Engineer: The target is the ribosomal processing cysteine protease Prp from Eubacteriales, possibly a single domain of it.

Target sequence: MTTITYTEHDLVIDGHSGNPIVCTGISAISQMVANFVEERGWADVIVSDGHLEIRNVPDEHCGNALFQAMVIAFEDIAVQYPDCVKIVIE

Starting nanobody, numbered sequentially: QVQLQESGGGLVQTGGSLRLSCKASGRNSYLYARAWSRQAPGKQREFVASISVGGDYTYYSGSVKGRFTVSRDNAKETVYLQMNDLKPEDSAVYYCAAGRYISPGGEDIEVDYWGRGTQVTVSS

The predicted pose of the binder on its target:
């Protein structure tokens, strides 16, 4: 089970889904977003095995087109693979 | 906090149409699925329609299916309910909601935030 947790200024992706297709899809989306925000200095990125954090997103970038596209893509994966992915909003 | 503001309610004749709008504001409002519920006097609040975060997954109660259409415009953080072929039984306060789907398949929503409601009255 991969858990994608949204908090006020942060995104945390933790755990393995148990499905290689799902893991690849989540990794592709999350790494694209992480690289994008880190290059621009929008957020802090922490990566380890089975774990990704995007931290301290400023108010001016919260809910922008990049993050909206990311959230929609994760929704589509979670709908298709509900036993593999859990979305949490804290 | 997410805040929800409904608009577009009013008085309409049987067979008529109305379009309700619900604008969301607040940090992280874009993360939530959206829904419409309604409550007539003396009745419990009932589910009307819901729409996923991306807008691709919509669900309707049996009483409104084929007559009502839910849609959303994420750039405006606004969800709409197009109500056609209105009947006196559709008279109620309509509430916008933001929440999360409870189960796979997306029909049941755990509501996190409610709007204040807008009155819809359908006359003979």
């Amino acid at each position: 089970m991969t858990t994608i947790t949204y908090t006020e200024h942060d995104l945390v992706i933790d755990g393995h889904s148990g499905n290689p297709i799902v893991c690849t899809g989540i990794s592709a989306i999350s790494q694209m977003v992480a690289n994008f925000v880190e290059e621009r200095g929008w957020a802090d990125v922490i990566v380890s095995d089975g774990h990704l954090e995007i931290r301290n997103v400023p108010d001016e970038h919260c809910g922008n087109a990049l993050f909206q596209a990311m959230v929609i893509a994760f929704e589509d994966i979670a709908v298709q693979y509900p036993d593999c992915v859990k979305i949490v909003i804290e | 906090q997410v805040q929800l503001q409904e608009s577009g309610g009013g008085l309409v004749q049987t067979g008529g149409s109305l379009r309700l709008s619900c604008k969301a504001s607040g940090r992280n409002s874009y993360l939530y699925a959206r829904a419409w519920s309604r409550q007539a006097p003396g009745k419990q609040r009932e589910f009307v329609a819901s729409i996923s975060v991306g807008g691709d997954y919509t669900y309707y109660s049996g009483s409104v299916k084929g007559r009502f259409t839910v849609s959303r415009d994420n750039a405006k953080e606004t969800v709409y309910l197009q109500m056609n072929d209105l009947k006196p039984e559709d008279s109620a306060v309509y509430y916008c909601a933001a929440g999360r789907y409870i189960s796979p398949g997306g029909e049941d929503i755990e509501v996190d935030y409610w709007g204040r409601g807008t009155q819809v009255t359908v006359s003979s």

All structures and effects here are computed predictions, with no experiment to confirm them.

The first step swaps the binder's tyrosine 101 to leucine in CDR3, where the ring has no steady target contact. What happens?

Analyst: The predicted effect is positive, and this becomes the working design. Leucine makes no steady contact either, but the binder's Pro104 shifts from the target's Pro82 to Val79, so the benefit may be indirect.

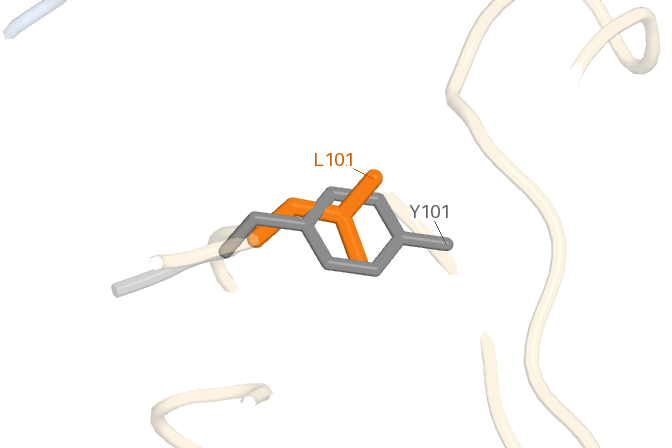
Tyrosine 101 to leucine, with the old side chain gray and the new orange; target residues, blue in these close-ups, are too distant to appear. In every panel, a dashed line is a polar contact in that particular model; the text follows the consensus of the predictions, so the two can differ.

Engineer: What about valine 53 to histidine in CDR2? Valine rests against the target's Glu75 and hydrogen-bonds to it through the backbone.

Analyst: That is far less likely to bind, by the model. Histidine adds a hydrogen bond to Glu75 and reaches the target's Val71, but the ring may be too bulky beside this helix.

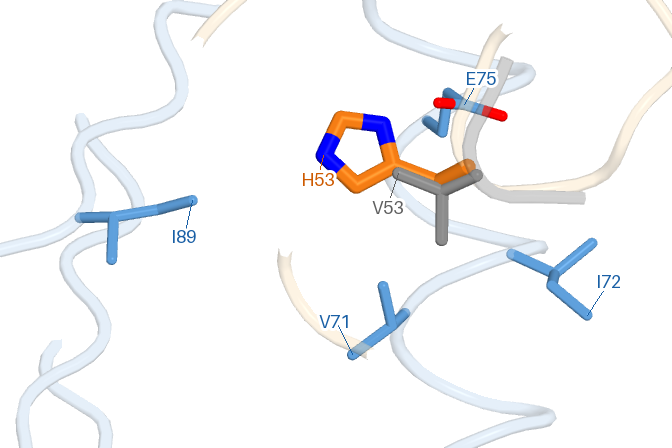
Valine 53 to histidine, with target Val71, Ile72, Glu75 and Ile89.

Engineer: Now leucine 31 to tyrosine in CDR1, together with serine 52 to alanine in CDR2. Leucine nestles against the target's Tyr6, Val71 and Ile89, while serine hydrogen-bonds to its Glu75.

Analyst: The pair is inferior by the score. Tyrosine keeps those neighbors and bonds to the target's Thr7 backbone, while alanine gives up the Glu75 bond. Either swap could be responsible.

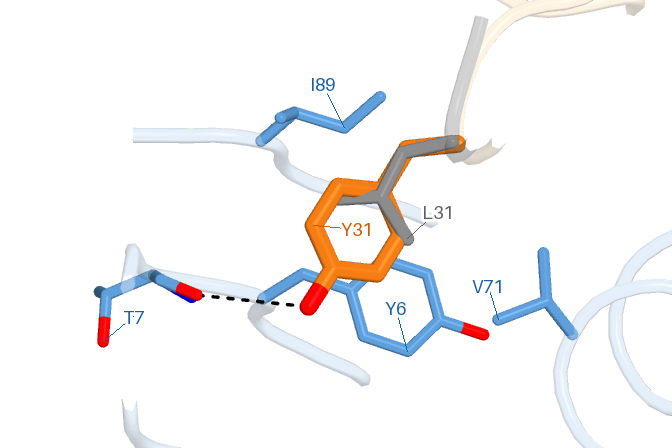
Leucine 31 to tyrosine, with target Tyr6, Thr7, Val71 and Ile89.

Engineer: And tyrosine 57 to arginine in CDR2? Tyrosine hydrogen-bonds to the target's Asp76 and leans on its Val79.

Analyst: This is predicted to boost binding, so it joins Leu101 in the working design. Arginine forms a salt bridge with Asp76, and positive charge probably suits a spot where the binder's own Asp56 also approaches that acid. The binder's Arg100 also gains contact with the target's Ile87.

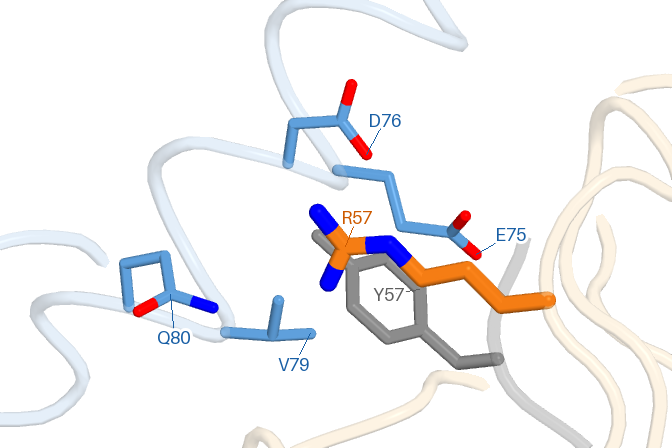
Tyrosine 57 to arginine, with target Glu75, Asp76, Val79 and Gln80.

Engineer: How does tyrosine 32 to leucine fare in CDR1? The ring lies against the target's Ile89.

Analyst: The predicted effect is strongly negative. Leucine still touches Ile89, so the contacts don't explain the drop. Perhaps the ring supports the loop's shape.

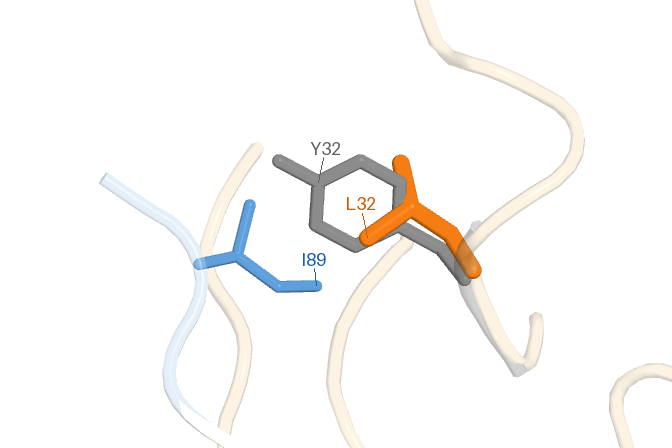
Tyrosine 32 to leucine, with target Ile89.

Engineer: Next door is alanine 33 to tyrosine. Alanine only grazes the target's Glu75.

Analyst: It is far inferior by the score. Tyrosine hydrogen-bonds to Glu75, but the binder's Val53 loses its backbone bond to that residue, and Arg100 lets go of the target's Ile87. A large side chain here probably displaces its neighbors.

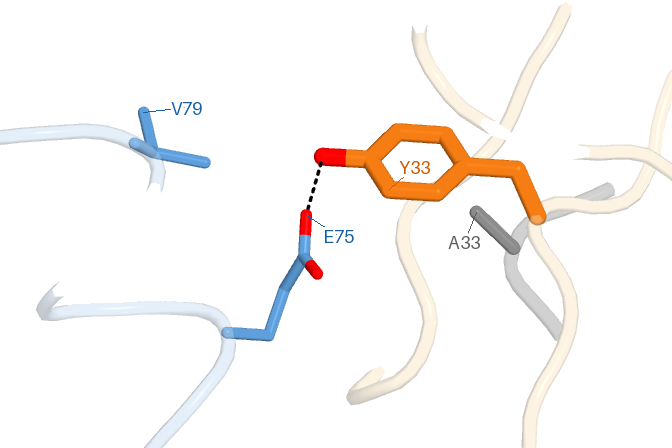
Alanine 33 to tyrosine, with target Glu75 and Val79.

Engineer: What of glycine 54 to leucine in CDR2? Glycine just brushes the target's Ile72.

Analyst: The swap is predicted to diminish binding sharply. Leucine does settle against Ile72, but the loop may need a backbone shape that glycine adopts more easily.

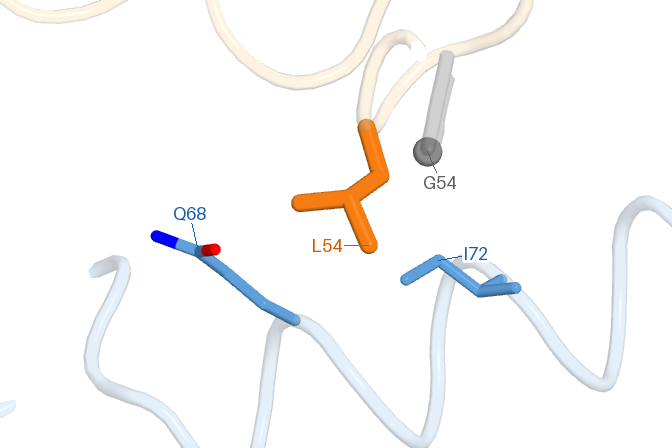
Glycine 54 to leucine, with target Gln68 and Ile72.

Engineer: Take leucine 31 to serine, on its own. Leucine still sits among the target's Tyr6, Val71 and Ile89.

Analyst: The design is less likely to bind, by the model. Serine hardly reaches them, and a small polar group probably leaves this hydrophobic patch poorly covered.

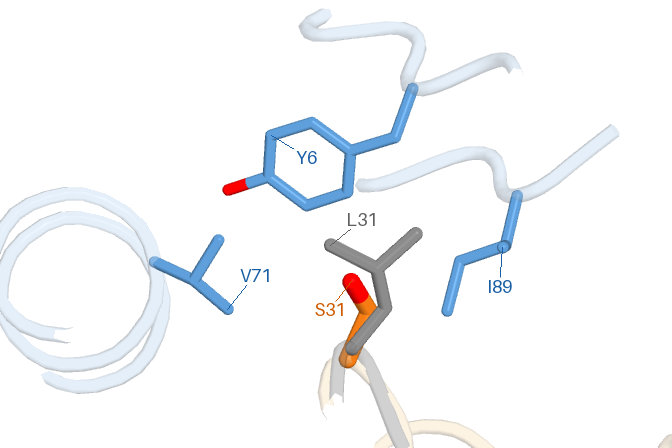
Leucine 31 to serine, with target Tyr6, Val71 and Ile89.

Engineer: And tyrosine 30 to serine in CDR1? The ring spans the target's Gly63, Phe67 and Gln68.

Analyst: The predicted effect is negative. Serine hydrogen-bonds to the target's Glu8 instead, and the binder's Arg27 loses its salt bridge there. The new bond seems a poor trade for the ring's broad contact.

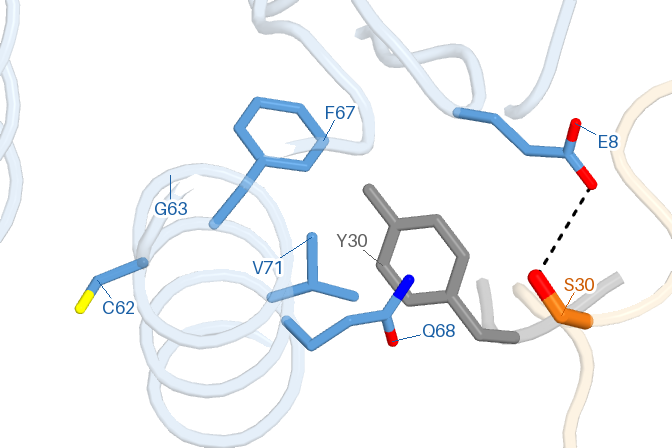
Tyrosine 30 to serine, with target Glu8, Cys62, Gly63, Phe67, Gln68 and Val71.

Engineer: What about valine 53 to tyrosine? In the working design, valine touches the target's Val71 and Glu75.

Analyst: That is much less likely to bind, by the model. Tyrosine keeps Val71 and the backbone bond to Glu75 and reaches the target's Ile72, but the binder's Tyr30 slips off Gln68. As with histidine, a ring seems too large here.

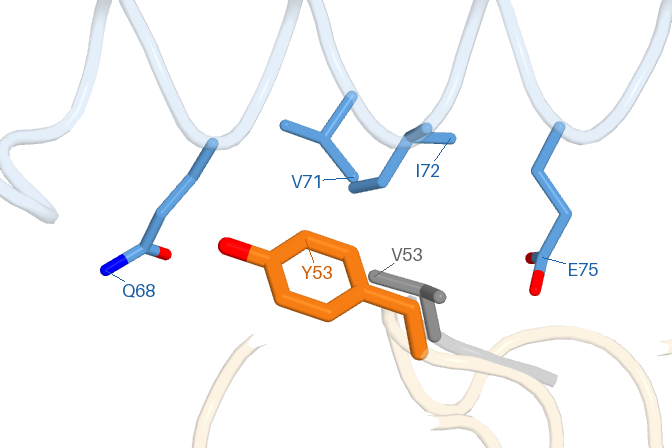
Valine 53 to tyrosine, with target Gln68, Val71, Ile72 and Glu75.

Engineer: Suppose we swap tyrosine 30 to isoleucine, replacing the ring that covers the target's Gly63, Phe67 and Gln68.

Analyst: The result is inferior by the score. Isoleucine holds only Gln68, suggesting that hydrophobicity cannot substitute for the ring's reach and flat shape.

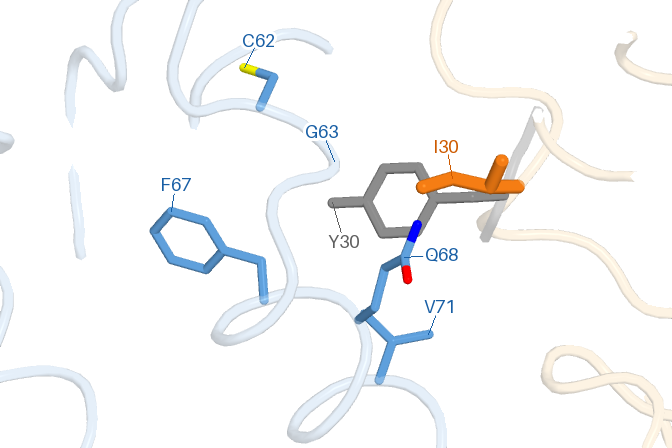
Tyrosine 30 to isoleucine, with target Cys62, Gly63, Phe67, Gln68 and Val71.

Engineer: Now alanine 33 to leucine with arginine 57 to glutamate. Alanine skims the target's Glu75, and arginine pairs with its Asp76.

Analyst: Together they are predicted to diminish binding greatly. The model cannot place the binder reliably, so there are no contacts to read. Crowding at 33 and repulsion between glutamate and Asp76 are both plausible, and this step cannot separate them.

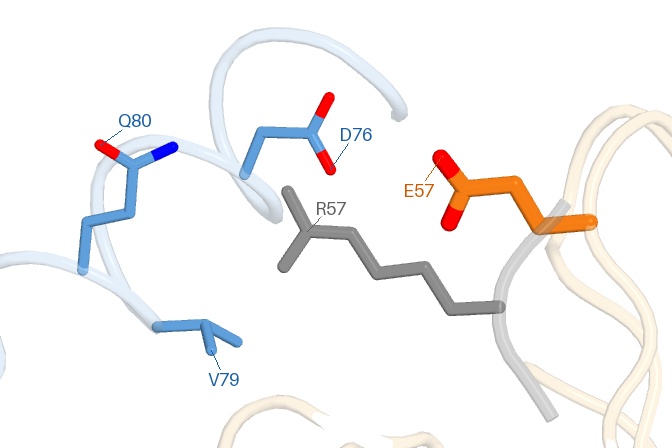
Arginine 57 to glutamate, with target Asp76, Val79 and Gln80.

Engineer: How about arginine 27 to asparagine in CDR1? Arginine makes salt bridges with the target's Glu8 and Asp59.

Analyst: The predicted effect is about neutral, so arginine stays. Asparagine keeps just a hydrogen bond to Glu8, which suggests those salt bridges contribute little.

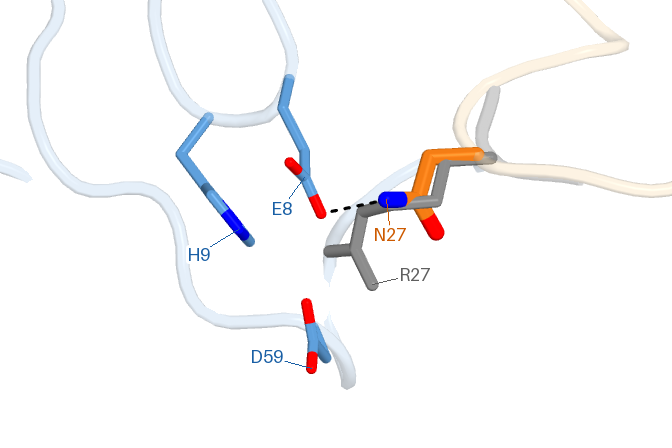
Arginine 27 to asparagine, with target Glu8, His9 and Asp59.

Engineer: And arginine 57 to lysine, at the salt bridge with the target's Asp76?

Analyst: The two are roughly level by the score, and the working design keeps arginine. Lysine forms the same bridge, so the charge seems to matter more than its carrier.

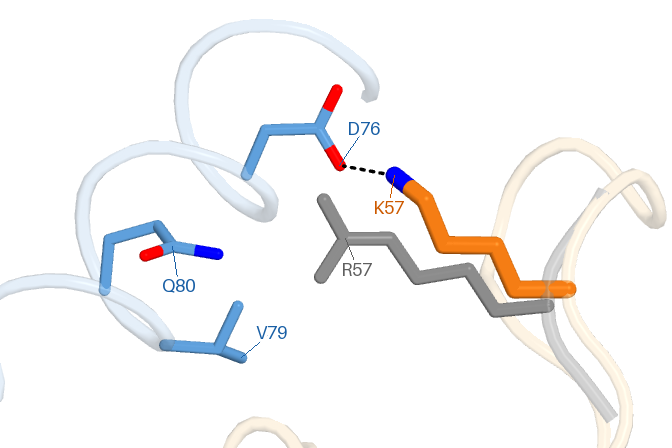
Arginine 57 to lysine, with target Asp76, Val79 and Gln80.

Engineer: What does leucine 101 to arginine do? Leucine now lies just within reach of the target's Glu75 and Val79.

Analyst: It is far inferior by the score. Arginine bridges to Glu75 and Asp76 and touches Val79, but the binder's Arg100 loses its bond to the target's Ile87 backbone and its contact with Ile89. The new bridges may pull CDR3 away from that strand.

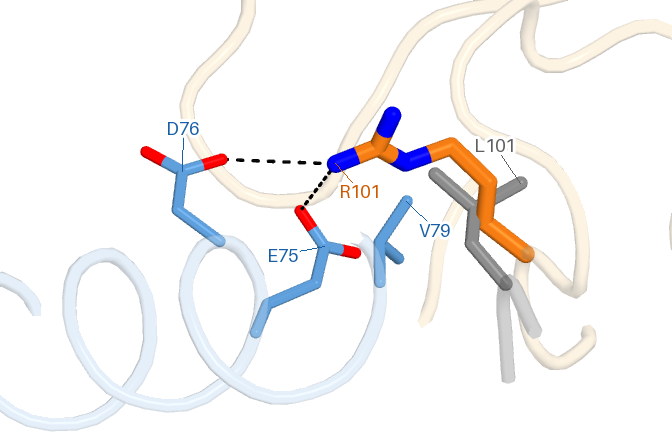
Leucine 101 to arginine, with target Glu75, Asp76 and Val79.

Engineer: Consider tyrosine 30 to arginine, again where the ring meets the target's Gly63, Phe67 and Gln68.

Analyst: This is predicted to diminish binding. Arginine makes only glancing contact with Gly63 and Gln68. Like serine and isoleucine, it apparently cannot cover the surface as tyrosine does.

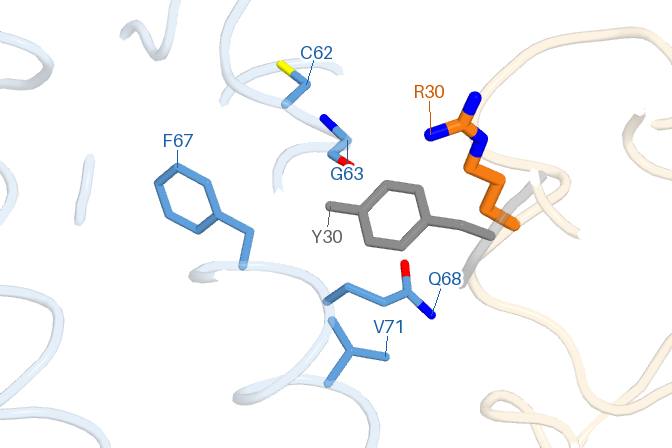
Tyrosine 30 to arginine, with target Cys62, Gly63, Phe67, Gln68 and Val71.

Engineer: What about asparagine 28 to lysine with leucine 31 to methionine, both in CDR1? Asparagine hydrogen-bonds to the target's Glu8 backbone, and leucine covers its Tyr6, Val71 and Ile89.

Analyst: The pair is more likely to bind, by the model, and both swaps are kept. Lysine lies along Glu8 and bonds to the target's Glu90 backbone, methionine retains leucine's partners, and the binder's Val53 gains the target's Ile72. Lysine's reach or methionine's flexibility could help, but neither is isolated.

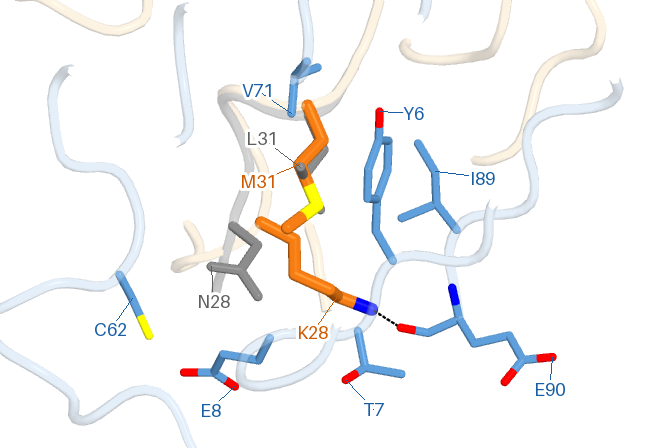
Asparagine 28 to lysine and leucine 31 to methionine, with target Tyr6, Thr7, Glu8, Cys62, Val71, Ile89 and Glu90.

Engineer: Which design comes out best overall?

Analyst: The one carrying Lys28, Met31, Arg57 and Leu101. It is far superior to the start by the score, and its interface is predicted with confidence.

Final sequence: QVQLQESGGGLVQTGGSLRLSCKASGRKSYMYARAWSRQAPGKQREFVASISVGGDRTYYSGSVKGRFTVSRDNAKETVYLQMNDLKPEDSAVYYCAAGRLISPGGEDIEVDYWGRGTQVTVSS

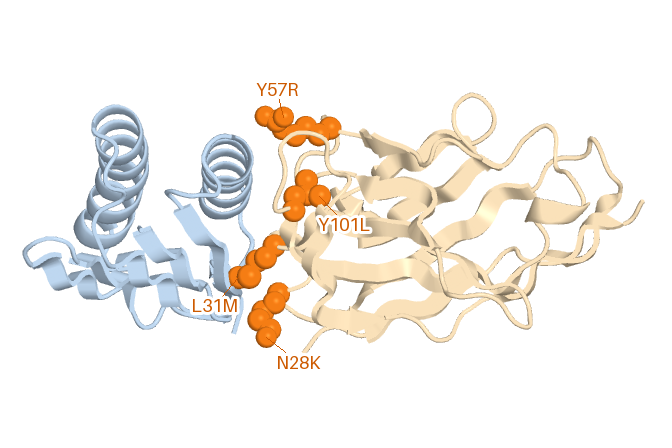
The final complex, with the target pale blue, the binder pale orange and the changed side chains as orange spheres.

Engineer: So what does this target want from a binder?

Analyst: The predictions favor hydrophobic coverage from CDR1: Tyr30 across the target's Gly63, Phe67, Gln68 and Val71, methionine or leucine at 31 against its Tyr6, Val71 and Ile89, and Tyr32 on its Ile89. Lys28 is favored in company with Met31, while position 27 tolerates asparagine.

In CDR2, they favor compact Val53 against the target's Val71, Ile72 and Glu75, glycine at 54, and arginine or lysine at 57 facing its Asp76. In CDR3, they favor leucine at 101, with Arg100 left against the target's Ile87 and Ile89.

They disfavor bulk at binder positions 33, 53 and 54, removing the rings at 30 and 32, serine at 31 and arginine at 101. Extra hydrogen bonds or salt bridges tend not to help predicted binding when they come at the cost of neighboring contacts.